Fitting a minibinder to a ricin B lectin domain

The surface covered by this binder was a patch of strands and flanking loops, where nonpolar side chains lay beside a charged arginine. It belonged to a ricin B lectin domain-containing protein from Streptomyces.

The target sequence was: MTQLMPEGIFVIGAHIGFQTVLTATPHTVDHGAPVIAAPMEQPYPGPAQQWRITRVPDSGLPGRYIIRPAYEEEGSAAVLTDNAQDDLLWVNNVPPVEWTINPGPMGFSILNQKDQYLTAEHIGAQVRLAKPEGRPNQAWTLRFIAPAS

The binder, a helical protein of 94 residues, started as: SRLERFLETFPEKREPFEELFRRLLSMFENGFSEEEIEELIRFVRENPAFSEGMTDEELRESVDFYKEIGKEGLSPEEKEDAAFDLFFFILFWQ

Here is the predicted structure of the unmutated complex.
Amino acid sequence: MTQLMPEGIFVIGAHIGFQTVLTATPHTVDHGAPVIAAPMEQPYPGPAQQWRITRVPDSGLPGRYIIRPAYEEEGSAAVLTDNAQDDLLWVNNVPPVEWTINPGPMGFSILNQKDQYLTAEHIGAQVRLAKPEGRPNQAWTLRFIAPAS
Amino acid sequence: SRLERFLETFPEKREPFEELFRRLLSMFENGFSEEEIEELIRFVRENPAFSEGMTDEELRESVDFYKEIGKEGLSPEEKEDAAFDLFFFILFWQ
Repeated sequence: MTQLMPEGIFVIGAHIGFQTVLTATPHTVDHGAPVIAAPMEQPYPGPAQQWRITRVPDSGLPGRYIIRPAYEEEGSAAVLTDNAQDDLLWVNNVPPVEWTINPGPMGFSILNQKDQYLTAEHIGAQVRLAKPEGRPNQAWTLRFIAPAS
Repeated sequence: SRLERFLETFPEKREPFEELFRRLLSMFENGFSEEEIEELIRFVRENPAFSEGMTDEELRESVDFYKEIGKEGLSPEEKEDAAFDLFFFILFWQ
């Protein structure tokens, strides 16, 4: 009776501050839009703070996921992605990164295929990809908002 | 509501999922007593809707972690959000 995480629209929260969440910022040239950890808009998450999470078919267990900004229309090439040269988190029009989402005692970890973890260093900072540190700055909440479609 | 939209994905598990959420929200609203935590652990362990997931120790650790978050003086909406976050985490630990 193992239930799989549903696909959906989510707010992705960090444990570094008062309702601090993954937030896409305005697009930059050549690198995409930085993704930062920022206070959630109240009383409802802003459009740049909502993320469409879908499962990669046949990716096994725990499965792999593609994460897209929810403000983009269906068919957009924009994805949550890393950048090997700076190890930072971006939204960009590139081939999708397949994220692993694992539960742990402090929350979910979210990691790329190089075992680098989404890491929130402080409020307002761009989220980093880093080796596991065993600290709450690499633990995330997943708050379901709506079905994926 | 967010909970109702989520439960449409699991119609055969609606009742136990609603009860889990109610218990979690009550803890954020009324405090995290040891008695309520033990009752929560028993509820999760004894209900087949939650089979295969956290050990009792892992569940206790997760509740304790969210108890510390709850000490920050959360608004009613934030309590509901925190309860839903823990609810979702308990459901999809695997």

Every structure and binding outcome here was computed rather than measured. Each design was compared with the reference, the best binder up to that point, and all mutations were in the binder.

The first design changed R to H at position 2 and F to L at position 6, and was predicted to bind better. In the binder's first helix, R2 had sat near the target's R143, positive charge against positive charge. H2 rested on target I145 instead, while L6 kept the old contact with target F144 but not with P6. Relief of repulsion may have helped, though neither mutation was tested alone. This became the reference.

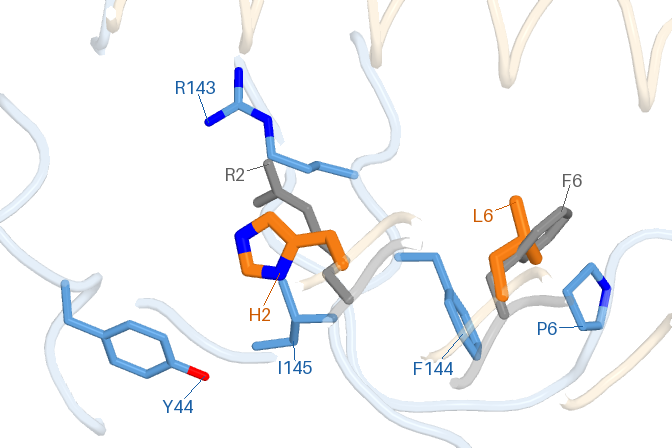
R to H at position 2 and F to L at position 6 are shown near target P6, R143, F144 and I145, with old side chains gray, new ones orange and target residues blue. The close-ups each come from a single predicted structure, whose polar contacts are dashed; the text follows the consensus of the predictions, so the two can differ.

D to W at position 81 was neutral for predicted affinity. This residue in the fifth helix gave up a salt bridge to target R143 but still lay against it, and binder D85 gained packing there, perhaps in compensation. The reference kept its aspartate.

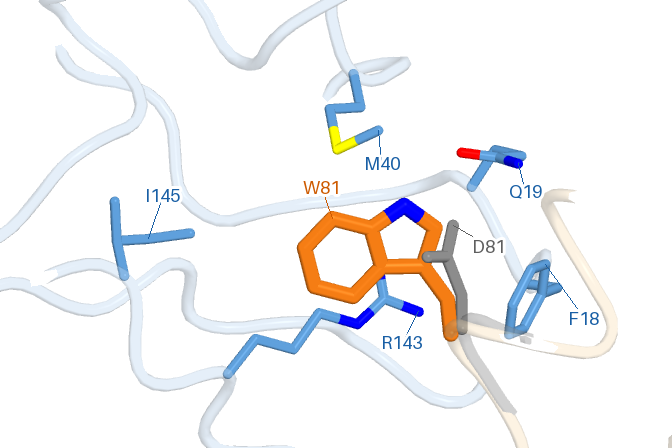
D to W at position 81 is shown with target F18, Q19 and R143.

Introducing G to H at position 53 had no clear effect on modelled binding. Neither residue in this loop touched the target steadily, and the glycine stayed.

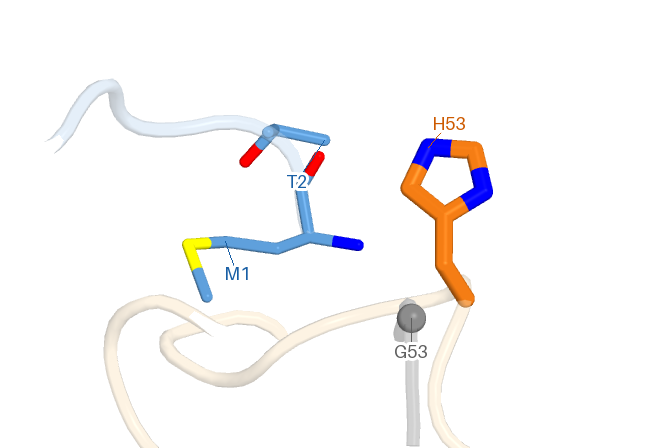
G to H at position 53 is shown with target M1 and T2.

F to W at position 84 with L to Q at position 91 was expected to impair binding severely. In the fifth helix, W84 kept target R143 but lost F144, and position 91 lost its backbone hydrogen bond to target Q3. Binder L6 and F88 also left F144, suggesting a wider disturbance of nonpolar packing. The pair was dropped.

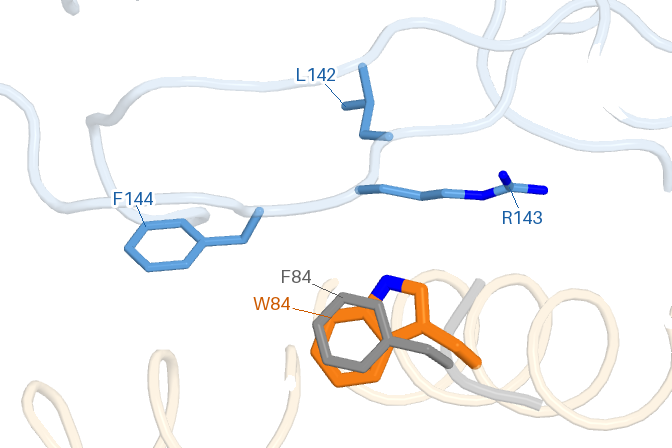
F to W at position 84 is shown with target L142, R143 and F144.

With F to W at position 89 and L to F at position 91, the binder was predicted to grip more loosely. W89 gained a hydrogen bond to the backbone of target G104 but shifted from P103 to P105. F91 leaned on target Q3 without the earlier hydrogen bond, and binder F92 lost target Q3 and P6. The extra bulk may have displaced this end of the helix. Neither mutation was kept.

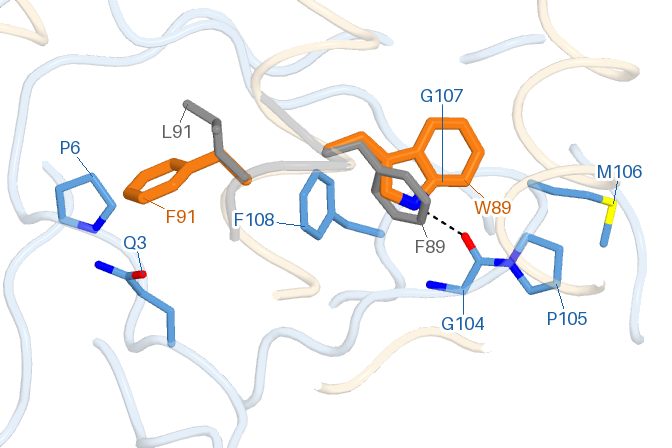
F to W at position 89 and L to F at position 91 are shown with target Q3, G104, P105 and F108.

Computed affinity after L to M at position 91 and F to Y at position 92 came out lower. M91 only grazed target Q3, while Y92 left target P6 and reached P103 and F108. The added hydroxyl may have suited the original nonpolar seat poorly, but the two effects could not be separated. The reference stood.

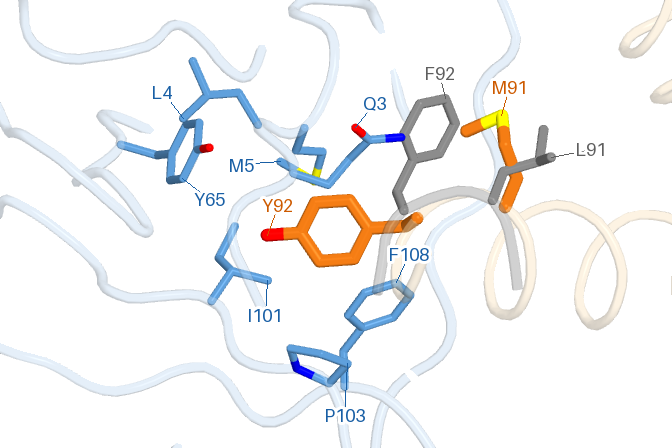
L to M at position 91 and F to Y at position 92 are shown with target Q3, M5, P103 and F108.

With H to V at position 2 in place, the binder was predicted to bind worse. Histidine had rested on target I145, whereas valine merely brushed F144, perhaps for lack of reach. Binder E61 also lost target P105. Histidine was retained.

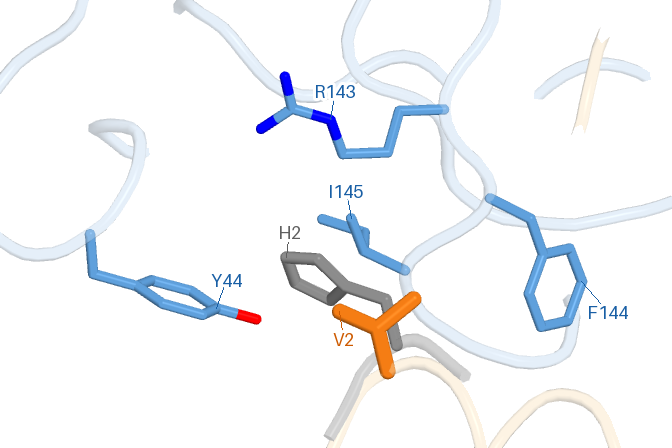
H to V at position 2 is shown with target R143, F144 and I145.

L to A at position 6 with F to V at position 17 greatly reduced predicted affinity. A6 no longer reached target F144, and V17, in the second helix, lost a faint touch on target Q3. Binder H2 also left target I145, and binder L91 and F92 lost contacts with Q3. Shrinking both side chains probably removed support for the interface, and both mutations were discarded.

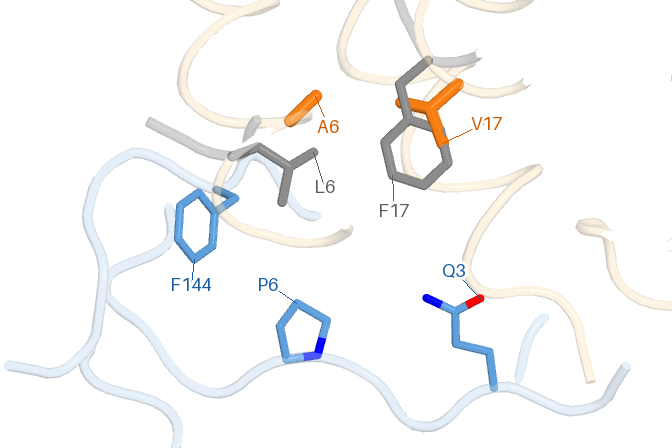
L to A at position 6 and F to V at position 17 are shown with target Q3, P6 and F144.

Introducing F to E at position 88 and L to Q at position 91 severely impaired modelled binding. Binder F88 had nestled among target M5, P6, F10, F108, L142 and F144, where burying a charge would probably be costly. The mutant could not be placed reliably on the target, so its contacts were unknown. It was set aside.

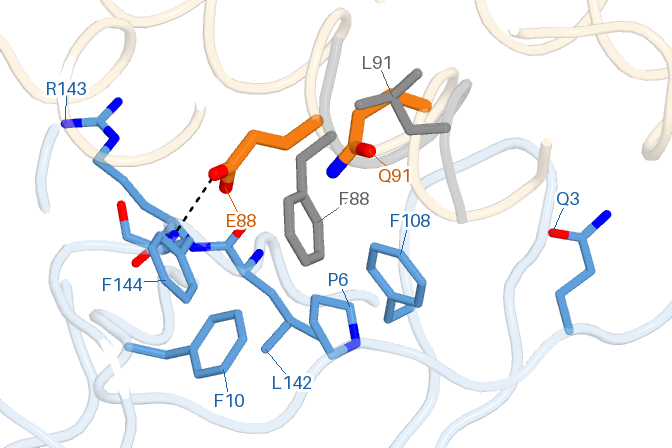
F to E at position 88 and L to Q at position 91 are shown with target Q3, F10, F108 and L142.

F to W at position 92 was expected to weaken binding. Phenylalanine had lain along target Q3, L4, M5 and P6. Of these, tryptophan kept only M5, turning toward Y65, I101, P103 and F108, and binder L91 lost its hydrogen bond. Like tyrosine, it seemed to fit poorly against the start of the target chain. Phenylalanine stayed.

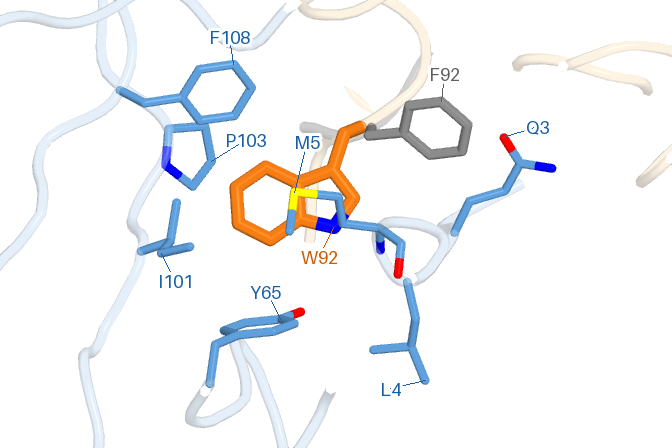
F to W at position 92 is shown with target M5, Y65, I101, P103 and F108.

Once F to L at position 89 was made, the binder was predicted to grip far more tightly. Leucine kept target P103, G107 and F108 while releasing G104. Binder H2 gained a hydrogen bond to the backbone of target F144, and binder R5 settled against F144 and I145, although binder F84 and F88 left F144. A smaller side chain may have let the helix sit more comfortably on this glycine-rich stretch. This became the reference.

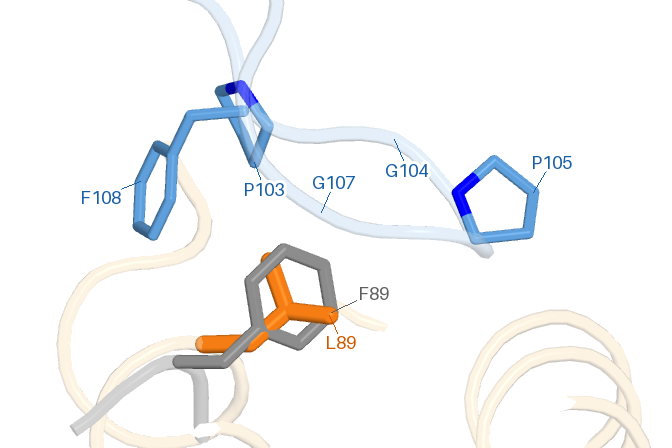
F to L at position 89 is shown with target P103, G104, G107 and F108.

Computed affinity after R to I at position 5 and D to W at position 85 was much lower. I5 still touched target F144 and I145 but lacked arginine's hydrogen bond to the I145 backbone. W85 traded a salt bridge with target R143 for packing against G107 and L142. Nonpolar contact apparently could not replace those polar links, and the pair was dropped.

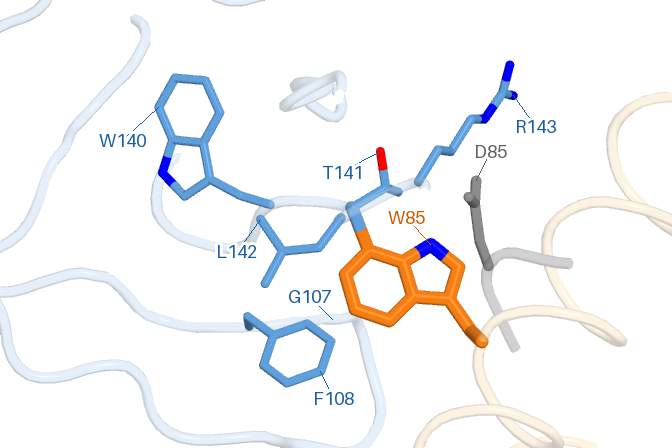
D to W at position 85 is shown with target G107, T141, L142 and R143.

With T to L at position 9 and L to V at position 89, the binder was predicted to bind better. In the first helix, threonine had only skimmed target P6 and F144, whereas leucine lay against both. V89 kept target G107 and F108 but lost P103. Fuller nonpolar coverage by L9 was a plausible explanation, though it was not tested alone. Both mutations entered the reference.

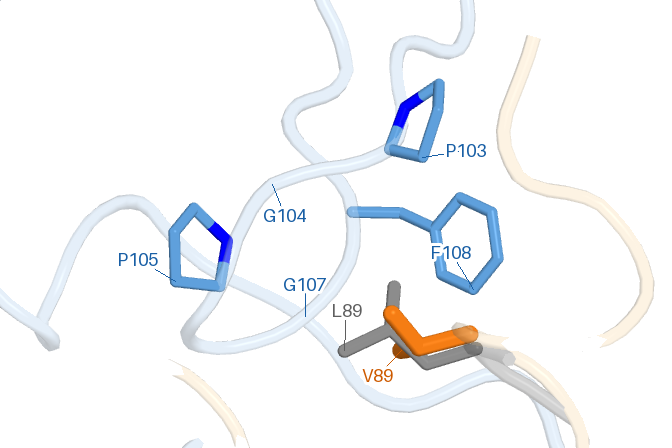
L to V at position 89 is shown with target P103, G107 and F108.

L to S at position 91 was neutral for predicted affinity. The backbone hydrogen bond to target Q3 gave way to a glancing contact, suggesting that neither it nor the leucine side chain was essential here. The reference was unchanged.

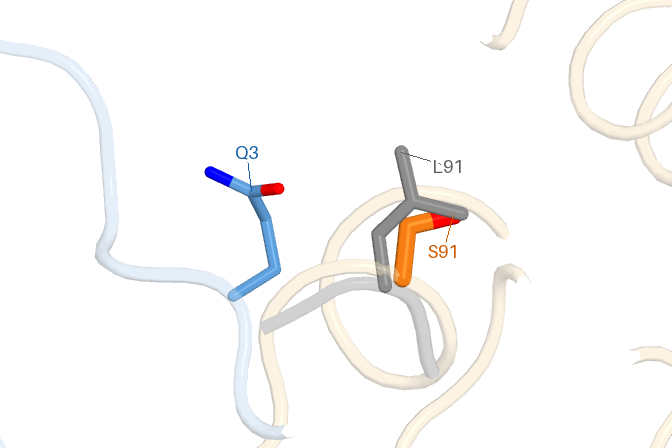
L to S at position 91 is shown with target Q3.

Introducing A to L at position 82 and F to W at position 84 left modelled binding about the same. Position 82 made no lasting target contact either way. W84 held target R143 and F144 and added a hydrogen bond to the L142 backbone. The earlier loss with W84 may therefore have depended on its companion mutation or the surrounding sequence. Neither mutation was carried forward.

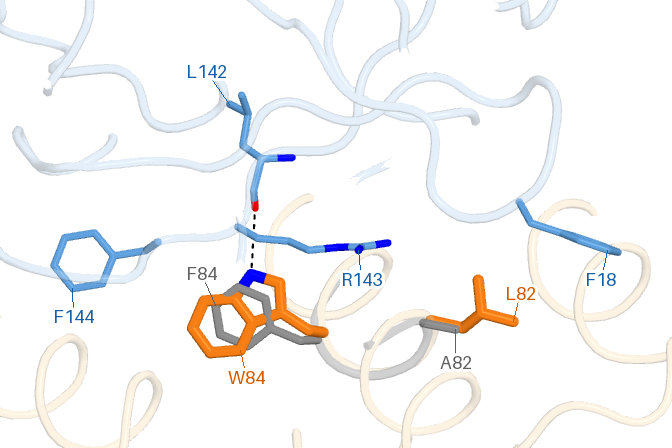
A to L at position 82 and F to W at position 84 are shown with target F18, L142, R143 and F144.

R to T at position 5 with F to L at position 88 was expected to impair binding. T5 touched target F144 and P147 but lost the hydrogen bond to I145. L88 met target R143 instead of M5, F10, F108 and L142, perhaps being too small to fill that pocket. Either loss could have mattered, and the reference stood.

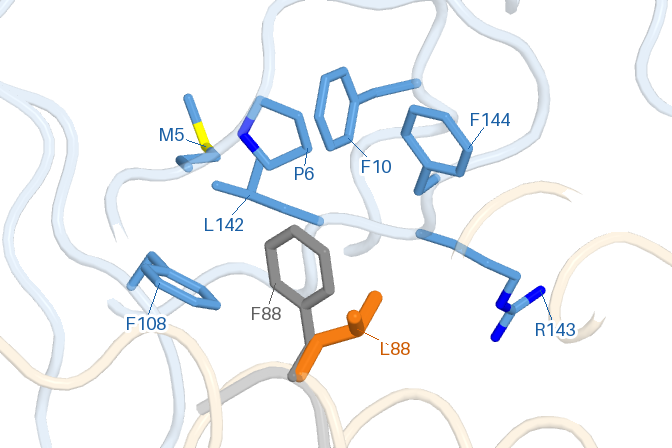
F to L at position 88 is shown with target M5, F10, F108, L142 and R143.

With E to S at position 78 and A to V at position 82, the predicted grip was about as tight as before. E78 had only brushed target F18 and Q19, and neither new residue made steady contact, so little seemed at stake on this part of the fifth helix. The pair was not adopted.

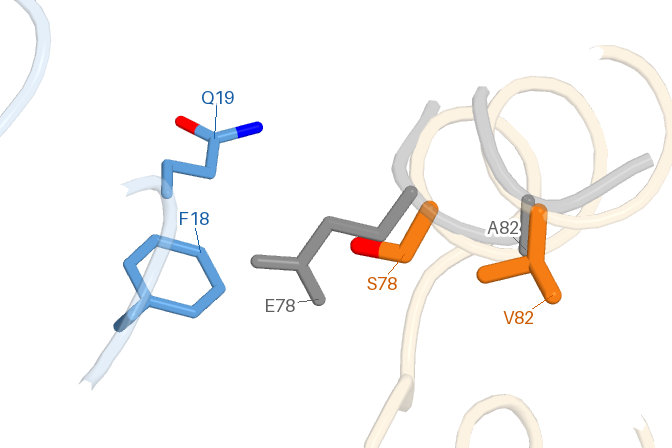
E to S at position 78 and A to V at position 82 are shown with target F18 and Q19.

Computed affinity after K to H at position 13 and V to L at position 89 was essentially unchanged. H13, in a loop, preserved lysine's hydrogen bond to target Q3, and L89 regained target P103. Leucine and valine thus appeared similarly acceptable, and the reference remained.

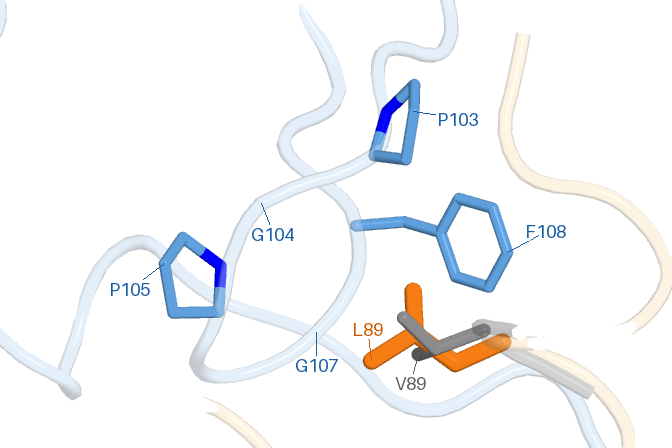
V to L at position 89 is shown with target P103, G107 and F108.

The best design overall carried R to H at position 2, F to L at position 6, T to L at position 9 and F to V at position 89. It was predicted to bind far better than the start, with a confidently modelled interface.

Its sequence was: SHLERLLELFPEKREPFEELFRRLLSMFENGFSEEEIEELIRFVRENPAFSEGMTDEELRESVDFYKEIGKEGLSPEEKEDAAFDLFFVILFWQ

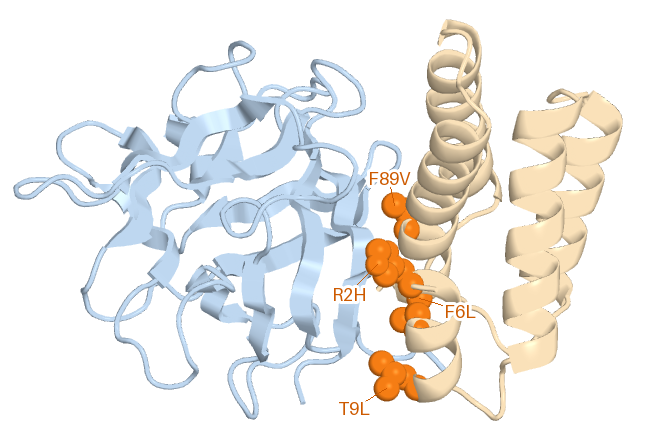
The whole final complex is shown with the target pale blue, the binder pale orange and the side chains that differ from the start as orange spheres.

The predictions favored a binder whose fifth helix carried nonpolar side chains of well-matched size: phenylalanine at 88 among target M5, F10, F108 and L142, phenylalanine at 92 along target Q3 to P6, and leucine or valine at 89 against target G107 and F108. In the first helix, they favored leucines at 6 and 9 over target P6 and F144, and histidine at 2 beside target I145. The preferred polar links were arginine at 5 to the target's I145 backbone and aspartate at 85 to its R143.

What they disfavored, often on the evidence of paired mutations, was positive charge near target R143, a charged or smaller residue at 88, aromatic bulk at 89, a larger aromatic at 92, and short side chains at 2 or 6. Binder positions 53, 78, 81 and 82 tolerated the mutations tried, with no predicted gain.